Designing a Minibinder Against a Bacterial DUF3368 Domain-Containing Protein

Target sequence: MKEPAVTDSSCLIVLERVDQLELLPALFHPLLASPTVRDEFSSQPEWLQVQAPSNTALVNVLRLIMGEGEAEAIALAIERQYLLILDDRKARTWAKRLGIRLIGTAGILVRAKRAGLLGAVRPILEDMEVAGFRMSPQLKQEVLRLAGE

Starting binder sequence: QESPEEIFDRLIKLFIEAINYFLKNGSSKETQKKLLELAKALAKFMKKNEDVFEKAAEEDENQV

Predicted complex (target, then binder):
Amino acid sequence: MKEPAVTDSSCLIVLERVDQLELLPALFHPLLASPTVRDEFSSQPEWLQVQAPSNTALVNVLRLIMGEGEAEAIALAIERQYLLILDDRKARTWAKRLGIRLIGTAGILVRAKRAGLLGAVRPILEDMEVAGFRMSPQLKQEVLRLAGE
Amino acid sequence: QESPEEIFDRLIKLFIEAINYFLKNGSSKETQKKLLELAKALAKFMKKNEDVFEKAAEEDENQV
């Protein structure tokens, strides 16, 4: 049984760039994106459910301190009590303090390896770096450690 | 004699408490207005003190 989640645009974009977008429907169901995140991604895979958060008052508050896509994703994760896929470091700070369960795109690679969907995480991490995904050396080391690499 | 870091920590805690109150107790217009005003004040503080928020965000960025 796959875990439900809400995604941000960064995860969709980077996984598509490295030809690993298919990991998302293999790990998560349903996978929700806000209309703002959908528009930033431009592709519309059938497995991606587009849903606006209903608590527009909360979104209006959050977008004063973060981007619109992040605000919508956080509000949606709160409403659904779903795992939130989020990479933006500032938005992650807020989501963590709001008690939202988080995973980053690099963490998804670890989960995918543990589920038998990947043989190795390191080459994909390196492709992500080449594609412009920024990751601290400490995050990279922790991801590789968790992956047994 | 609170440092900017201590002021920011108190503002974050206050903001999180206000959001949780809003989520638990409904969305009256008075509550929405007060939460919006607090968010504006916090946004202003963060702009004046970008280094404080960047440091906090840096400490969180190493999590999977």

The target is a bacterial DUF3368 domain-containing protein, or possibly one domain of it. Its site combines a nonpolar patch, including Leu58, Val61, Ile65, Trp94 and Leu98, with a basic stretch containing Arg89, Lys90, Arg92, Lys96 and Arg97. The 64-residue binder lays its first two helices over the patch, while its third helix and tail follow the basic stretch.

Every structure and binding outcome here is computed rather than measured. Each candidate carries one or two binder mutations and is compared with the template, the best design so far, from which it is made.

1. Tyrosine in place of Phe15, in the first helix, is predicted to be very harmful. The phenylalanine nestles among target Val61, Ile65 and Trp94, whereas the candidate cannot be placed reliably on the target. Tyrosine adds only a hydroxyl, so this nonpolar pocket probably lacks either room or a hydrogen-bonding partner for it. The starting design remains the template.

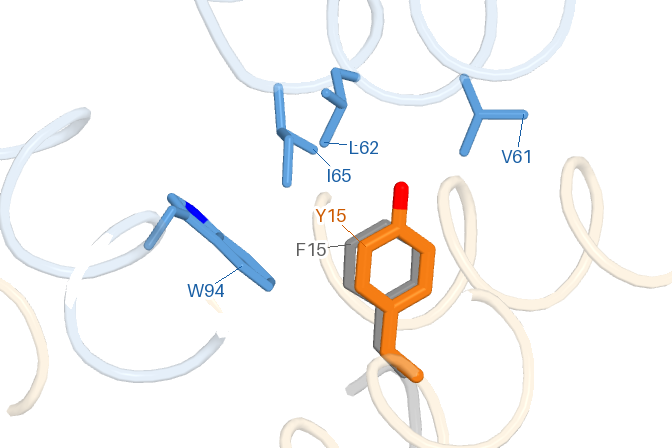
Tyrosine in place of Phe15 near target Val61, Leu62, Ile65 and Trp94, with the old side chain gray, the new one orange and target residues blue. Here and below, any dashes link polar atoms that lie close in one sampled model; some don't hold up in repeat predictions, and the text doesn't count them.

2. With tyrosine in place of Phe53 in the third helix and glycine in place of Gln63 in the tail, the candidate ranks better. Tyr53 stays against target Lys90, leaves Thr93 and hydrogen-bonds to Trp94. Gly63 loses a backbone hydrogen bond to target Arg92 and only skims the surface. The new bond to Trp94 or a more flexible tail could explain the gain, but neither mutation is tested alone. Both enter the template.

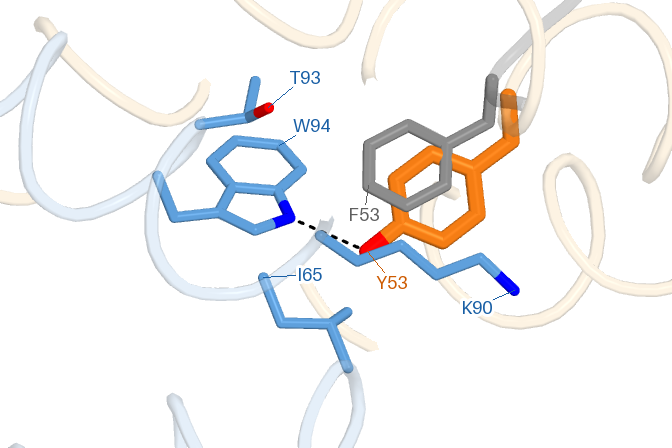
Tyrosine in place of Phe53, with target Ile65, Lys90, Thr93 and Trp94.

3. Tyrosine in place of Phe22 in the first helix, with aspartate in place of Glu54 in the third, leaves the ranking about the same. Tyr22 trades packing against target Ala57 and Leu58 for a hydrogen bond to Asn55, perhaps an even exchange. The shorter Asp54 preserves the salt bridge to target Lys90. Neither mutation is kept.

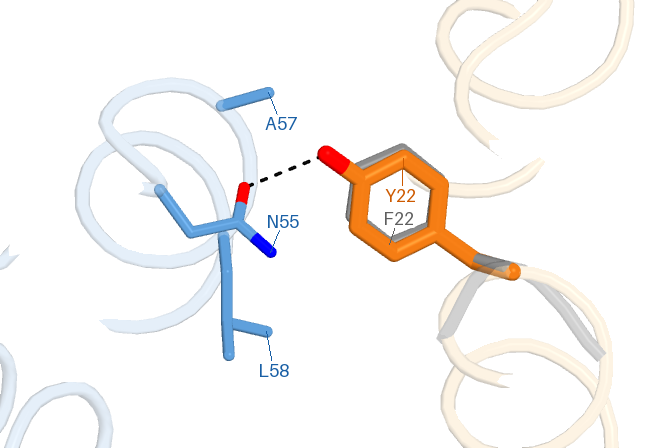
Tyrosine in place of Phe22, with target Asn55, Ala57 and Leu58.

4. Phenylalanine in place of Tyr53, with lysine in place of Glu61 in the tail, comes out behind in the prediction. The ring still meets target Lys90 and Trp94 but loses its hydrogen bond. Lys61 gives up the contact with target Arg89, plausibly through repulsion between like charges. Either loss could matter, and the template stands.

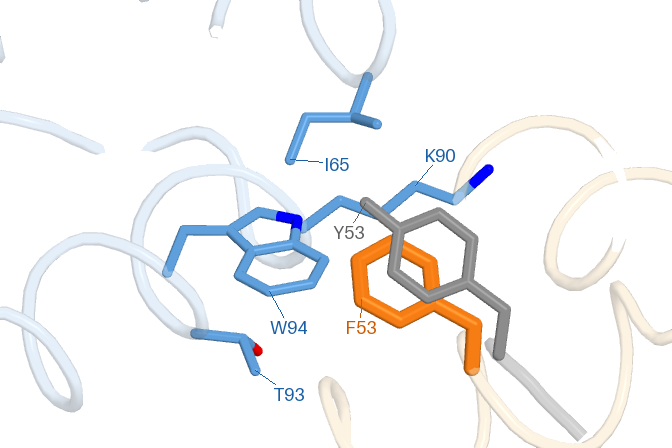
Phenylalanine in place of Tyr53, near target Lys90, Thr93 and Trp94.

5. For leucine in place of Glu54 and tryptophan in place of Asp60, both in the third helix, the predicted effect is negative. Leu54 rests against target Lys90, and Trp60 against target Thr93 and Arg97, with a backbone hydrogen bond to Lys96. However, the salt bridges to Lys90 and Arg97 disappear. Added bulk seems a poor substitute for two acids on this basic surface, and the pair is dropped.

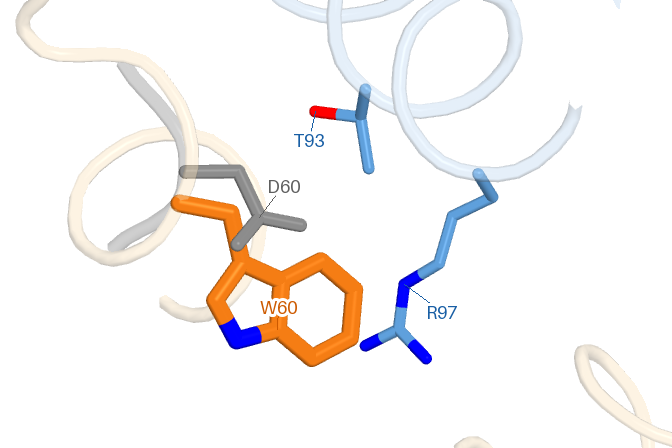
Tryptophan in place of Asp60, beside target Thr93 and Arg97.

6. Tyrosine in place of Phe22, now with glutamate in place of Lys29 in the second helix, is predicted to be harmless but brings no gain. Tyr22 again hydrogen-bonds to target Asn55 at the expense of nonpolar packing. Position 29 has no lasting contact with the target in either form, which may be why its charge can be reversed. The template is unchanged.

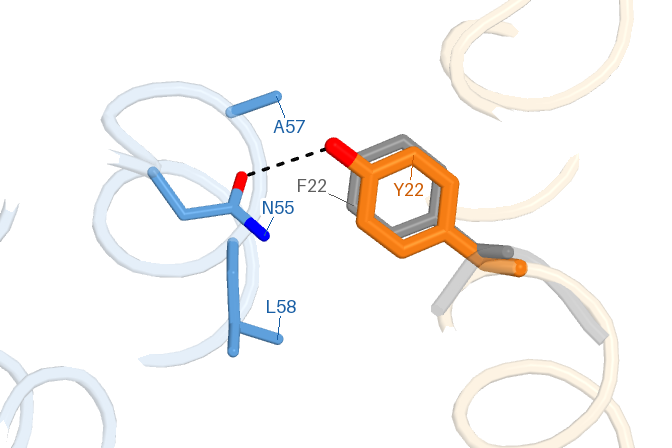
Target Asn55, Ala57 and Leu58 around tyrosine in place of the binder's Phe22.

7. Alanine in place of Ile19, in the first helix, ranks far worse. Isoleucine lies against target Leu58 and Leu98, and without it the prediction finds no dependable binding arrangement. A lone methyl group probably leaves a gap in the hydrophobic interface. The template keeps Ile19.

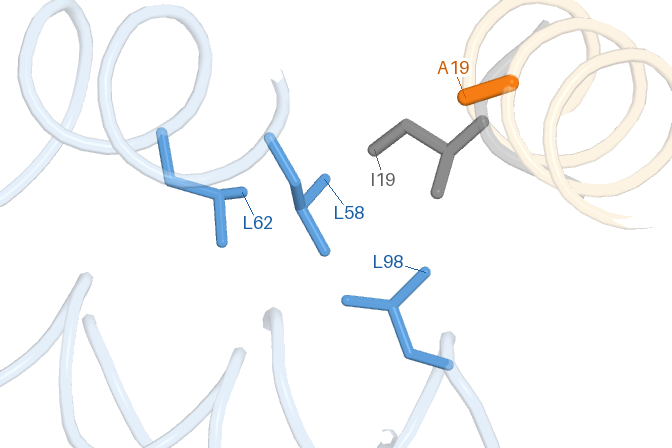
Alanine in place of Ile19, laid onto the template's pose beside target Leu58, Leu62 and Leu98.

8. Lysine in place of Leu35 in the second helix, with aspartate in place of Ala56 in the third, is predicted to impair binding severely. Leu35 covers target Val61, while Ala56 has no consistent partner. The candidate's position on the target is uncertain, so its contacts cannot be read. Burying a charge near Val61 is one plausible cost, and aspartate's low helix propensity is another. Both mutations are discarded.

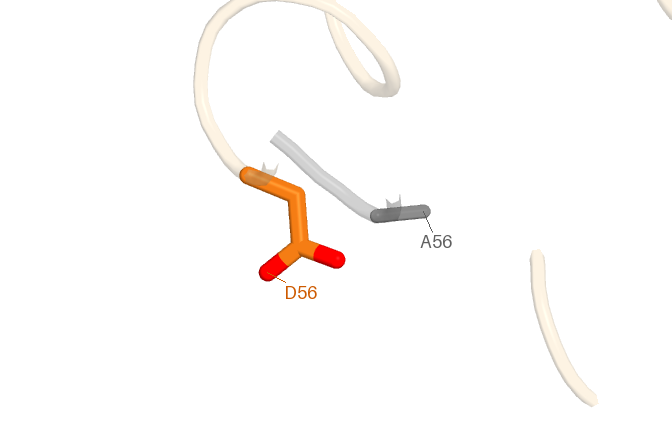
Aspartate in place of Ala56, laid onto the template's pose, with no target residue close enough to draw.

9. Glutamate in place of Asp60 is predicted to be helpful. The aspartate touches target Thr93 and pairs with Arg97. Glutamate, one methylene longer, lies against target Arg89, Arg92 and Thr93 and forms salt bridges with Arg92 and Lys96. In this template, the extra reach seems to position the same charge better among basic neighbors. Glu60 is carried forward.

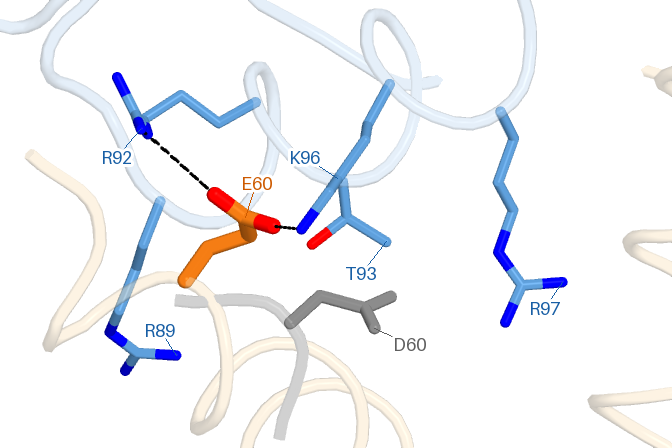
Glutamate in place of Asp60, among target Arg89, Arg92, Thr93, Lys96 and Arg97.

10. Glutamate in place of Asp9 in the first helix, with phenylalanine in place of Ala56, comes out ahead in the prediction. Asp9 has no regular partner, whereas Glu9 forms a salt bridge with target Arg97. Where alanine only grazes target Thr93, Phe56 settles against Thr93 and Arg97, whose flat guanidinium group can suit an aromatic neighbor. Binder Glu60 also pairs with that arginine, while binder Ile12 loses touch with it. Either mutation may contribute, and both join the template.

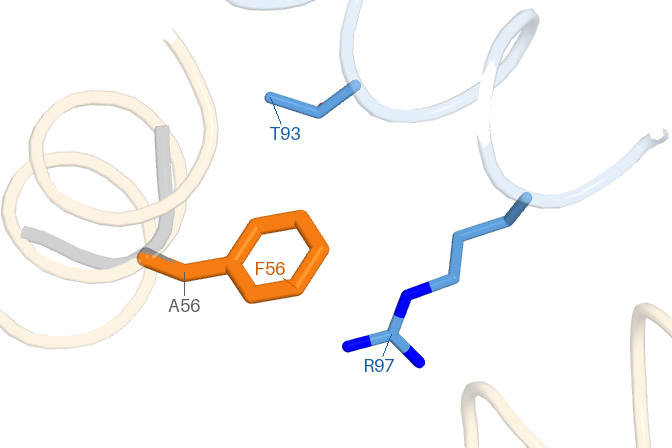
Phenylalanine in place of Ala56, beside target Thr93 and Arg97.

11. Tyrosine in place of Phe22, with aspartate in place of Glu61, ranks level with the template. Tyr22 repeats its exchange of packing for a hydrogen bond to target Asn55. Position 61 swaps contact with target Arg89 for a salt bridge to Arg92, suggesting that an acid here has a choice of partners. Neither mutation is adopted.

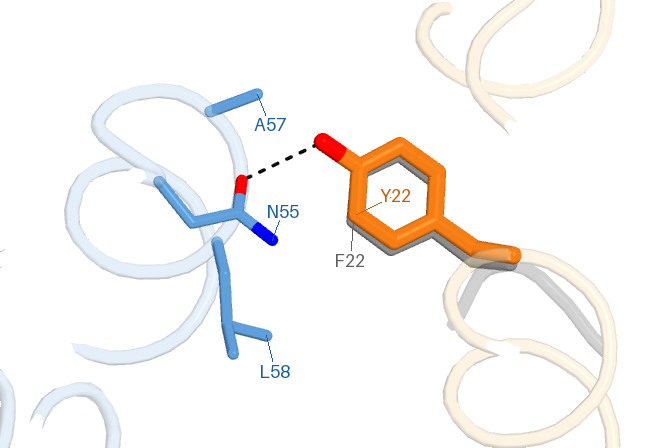
Tyrosine in place of Phe22, alongside target Asn55, Ala57 and Leu58.

12. With aspartate in place of Glu61 and glutamate in place of Gly63, the predicted effect is neutral. Asp61 adds a salt bridge to target Arg89 and a backbone hydrogen bond to Ser136. Glu63 retains the backbone bond to target Arg92 that glycine makes in the current template. Binder Phe56 and Glu60 both lose target Arg97, however, which may offset the gains. The template stays.

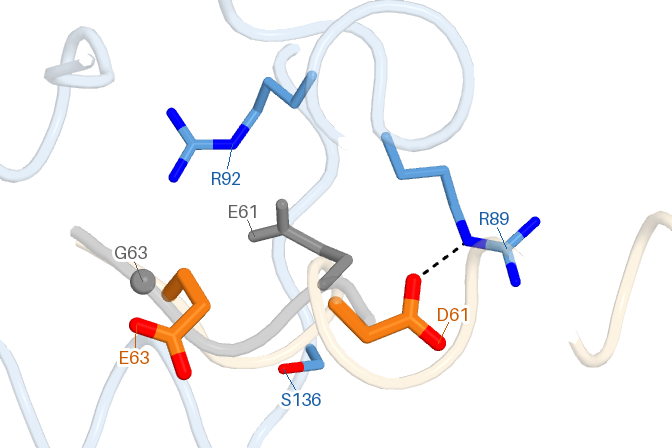
Aspartate in place of Glu61 and glutamate in place of Gly63, with target Arg89, Arg92 and Ser136.

13. Glutamate in place of Met46, in the second helix, is predicted to be harmful. Methionine leans on target Ile65, whereas glutamate pairs with target Lys90 instead. The salt bridge apparently fails to repay the loss of nonpolar contact, so the template retains Met46.

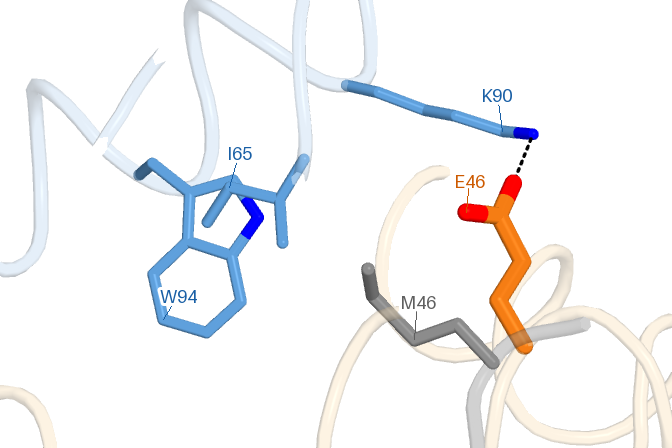
Glutamate in place of Met46, near target Ile65, Lys90 and Trp94.

14. The candidate with aspartate in place of Tyr53 and tryptophan in place of Glu54 ranks far worse. Asp53 forms a salt bridge with target Lys90 but gives up both packing and hydrogen bonding with Trp94. Trp54 loses the glutamate's bridge to that lysine and finds no stable partner. Removing the ring at 53 is a likely cost, though the two effects cannot be separated. Neither mutation is kept.

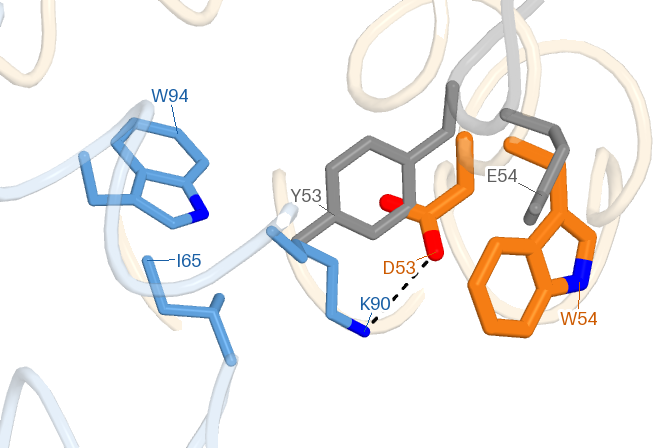
Aspartate in place of Tyr53 and tryptophan in place of Glu54, with target Ile65, Lys90 and Trp94.

15. Lysine in place of Glu9, with arginine in place of Glu58 in the third helix, comes out about even in the prediction. Position 9 loses its salt bridge to target Arg97, and position 58 only brushes target Arg89 before and after. Binder Glu59 takes over from Glu60 in pairing with Arg97, and binder Glu54 pairs with Arg89, so other acids may compensate. The bridge from Glu9 thus looks dispensable. The template is unchanged.

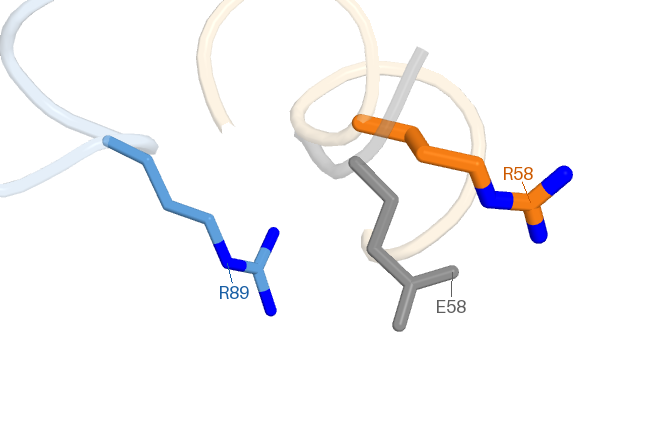
Arginine in place of Glu58, beside target Arg89.

16. For tyrosine in place of Leu35 and isoleucine in place of Glu60, the predicted effect is strongly negative. Though larger than leucine, Tyr35 hardly meets target Val61. Ile60 loses the contact with target Thr93 and the salt bridge to Arg97, merely grazing Lys96. Poor fit at one position and lost charge at the other may both contribute, and the candidate is set aside.

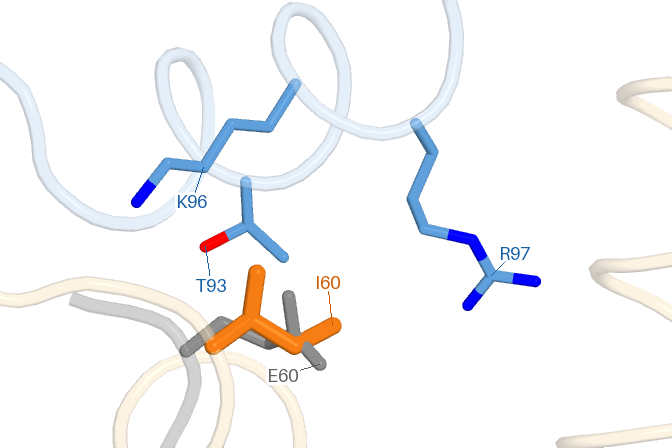
Isoleucine in place of Glu60, with target Thr93, Lys96 and Arg97.

17. Alanine in place of Glu54, with histidine in place of Phe56, is predicted to impair binding. Alanine cannot keep the salt bridge to target Lys90, and the smaller, more polar histidine ring makes only faint contact with target Thr93 and Arg97. Either could loosen the third helix's hold. The template stands.

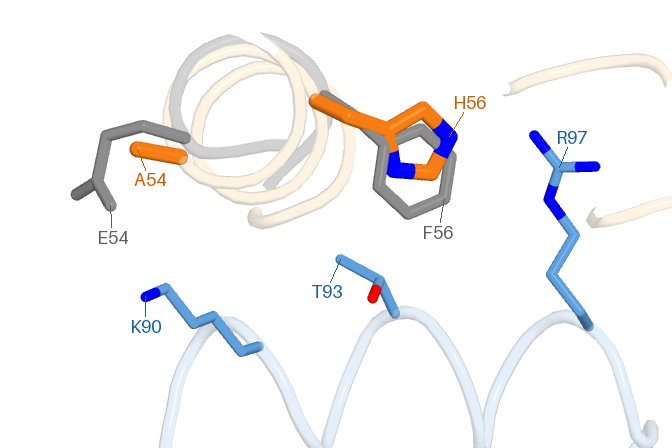
Histidine in place of Phe56 and alanine in place of Glu54, with target Lys90, Thr93 and Arg97.

18. Aspartate in place of Glu60 and alanine in place of Glu61 together leave the ranking essentially unchanged. Asp60 loses the bridge to target Arg97 and scarcely reaches Thr93 or Lys96, while Ala61 nearly loses target Arg89. Binder Phe56 gains contact with target Trp94, but the contacts do not clearly explain the tie. The earlier advantage of glutamate at 60 may depend on its surroundings. Neither mutation is carried forward.

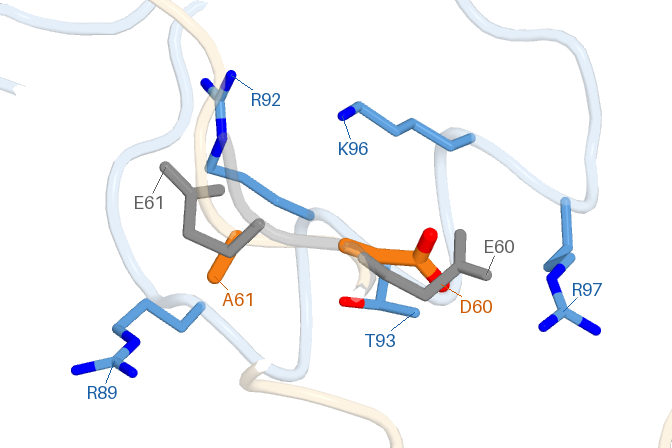
Aspartate in place of Glu60 and alanine in place of Glu61, near target Arg89, Thr93, Lys96 and Arg97.

19. Tyrosine in place of Ile19, with leucine in place of Gly63, is predicted to be harmless, with no advantage. Tyr19 extends the contact from target Leu98 to Leu58 and Ile78, and hydrogen-bonds to the Leu98 backbone. Leu63 rests against target Arg92 instead of making a backbone bond to it. Binder Phe56 and Glu60 lose target Arg97, so gains and losses may cancel. The template is retained.

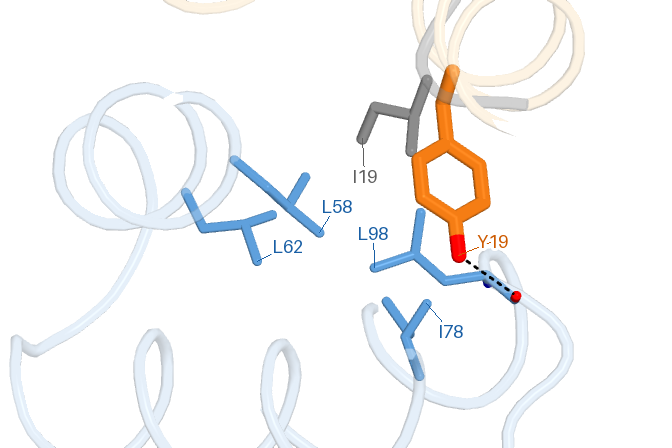
Tyrosine in place of Ile19, among target Leu58, Leu62, Ile78 and Leu98.

The best design overall is candidate 10: QESPEEIFERLIKLFIEAINYFLKNGSSKETQKKLLELAKALAKFMKKNEDVYEKFAEEEENGV

It carries Glu9, Tyr53, Phe56, Glu60 and Gly63, ranks far better than the starting binder, and has a confidently predicted interface.

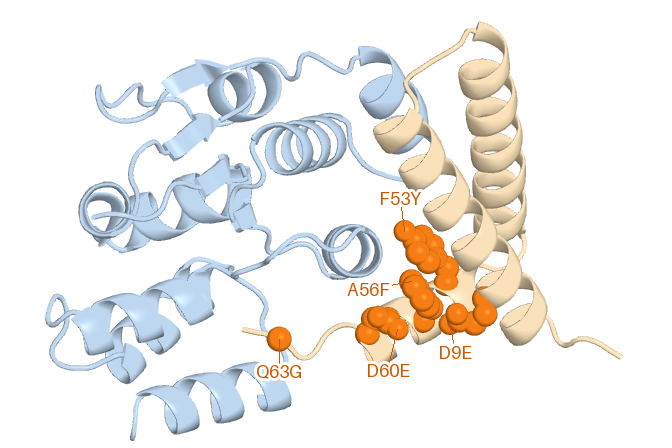
The final complex, with the target pale blue, the binder pale orange and side chains that differ from the start as orange spheres.

The predictions favor a binder that covers the target's nonpolar patch with closely fitting side chains: phenylalanine at 15, a large residue at 19, methionine at 46 and probably leucine at 35. Binder Ile12, Ile16, Leu36 and Leu42 also line this surface but are untested. Position 22 accepts phenylalanine or tyrosine.

Along the basic stretch, the predictions favor rings mixed with acids, although most of this evidence comes from paired mutations. Binder Tyr53 meets target Trp94, binder Phe56 covers target Thr93 and Arg97, and an acid at 54 faces target Lys90. Position 60 also suits an acid, with glutamate ahead in the one direct comparison. Binder positions 9, 29, 58 and 63 appear more tolerant.

The changes to avoid, by these predictions, are a hydroxyl on the ring at 15, a very small side chain at 19, an acid at 46, and probably lysine or tyrosine at 35. Candidates that replace the acid at 54 or 60 with a nonpolar residue also fall behind, as do those that trade nonpolar contact with target Ile65 or Trp94 for a salt bridge.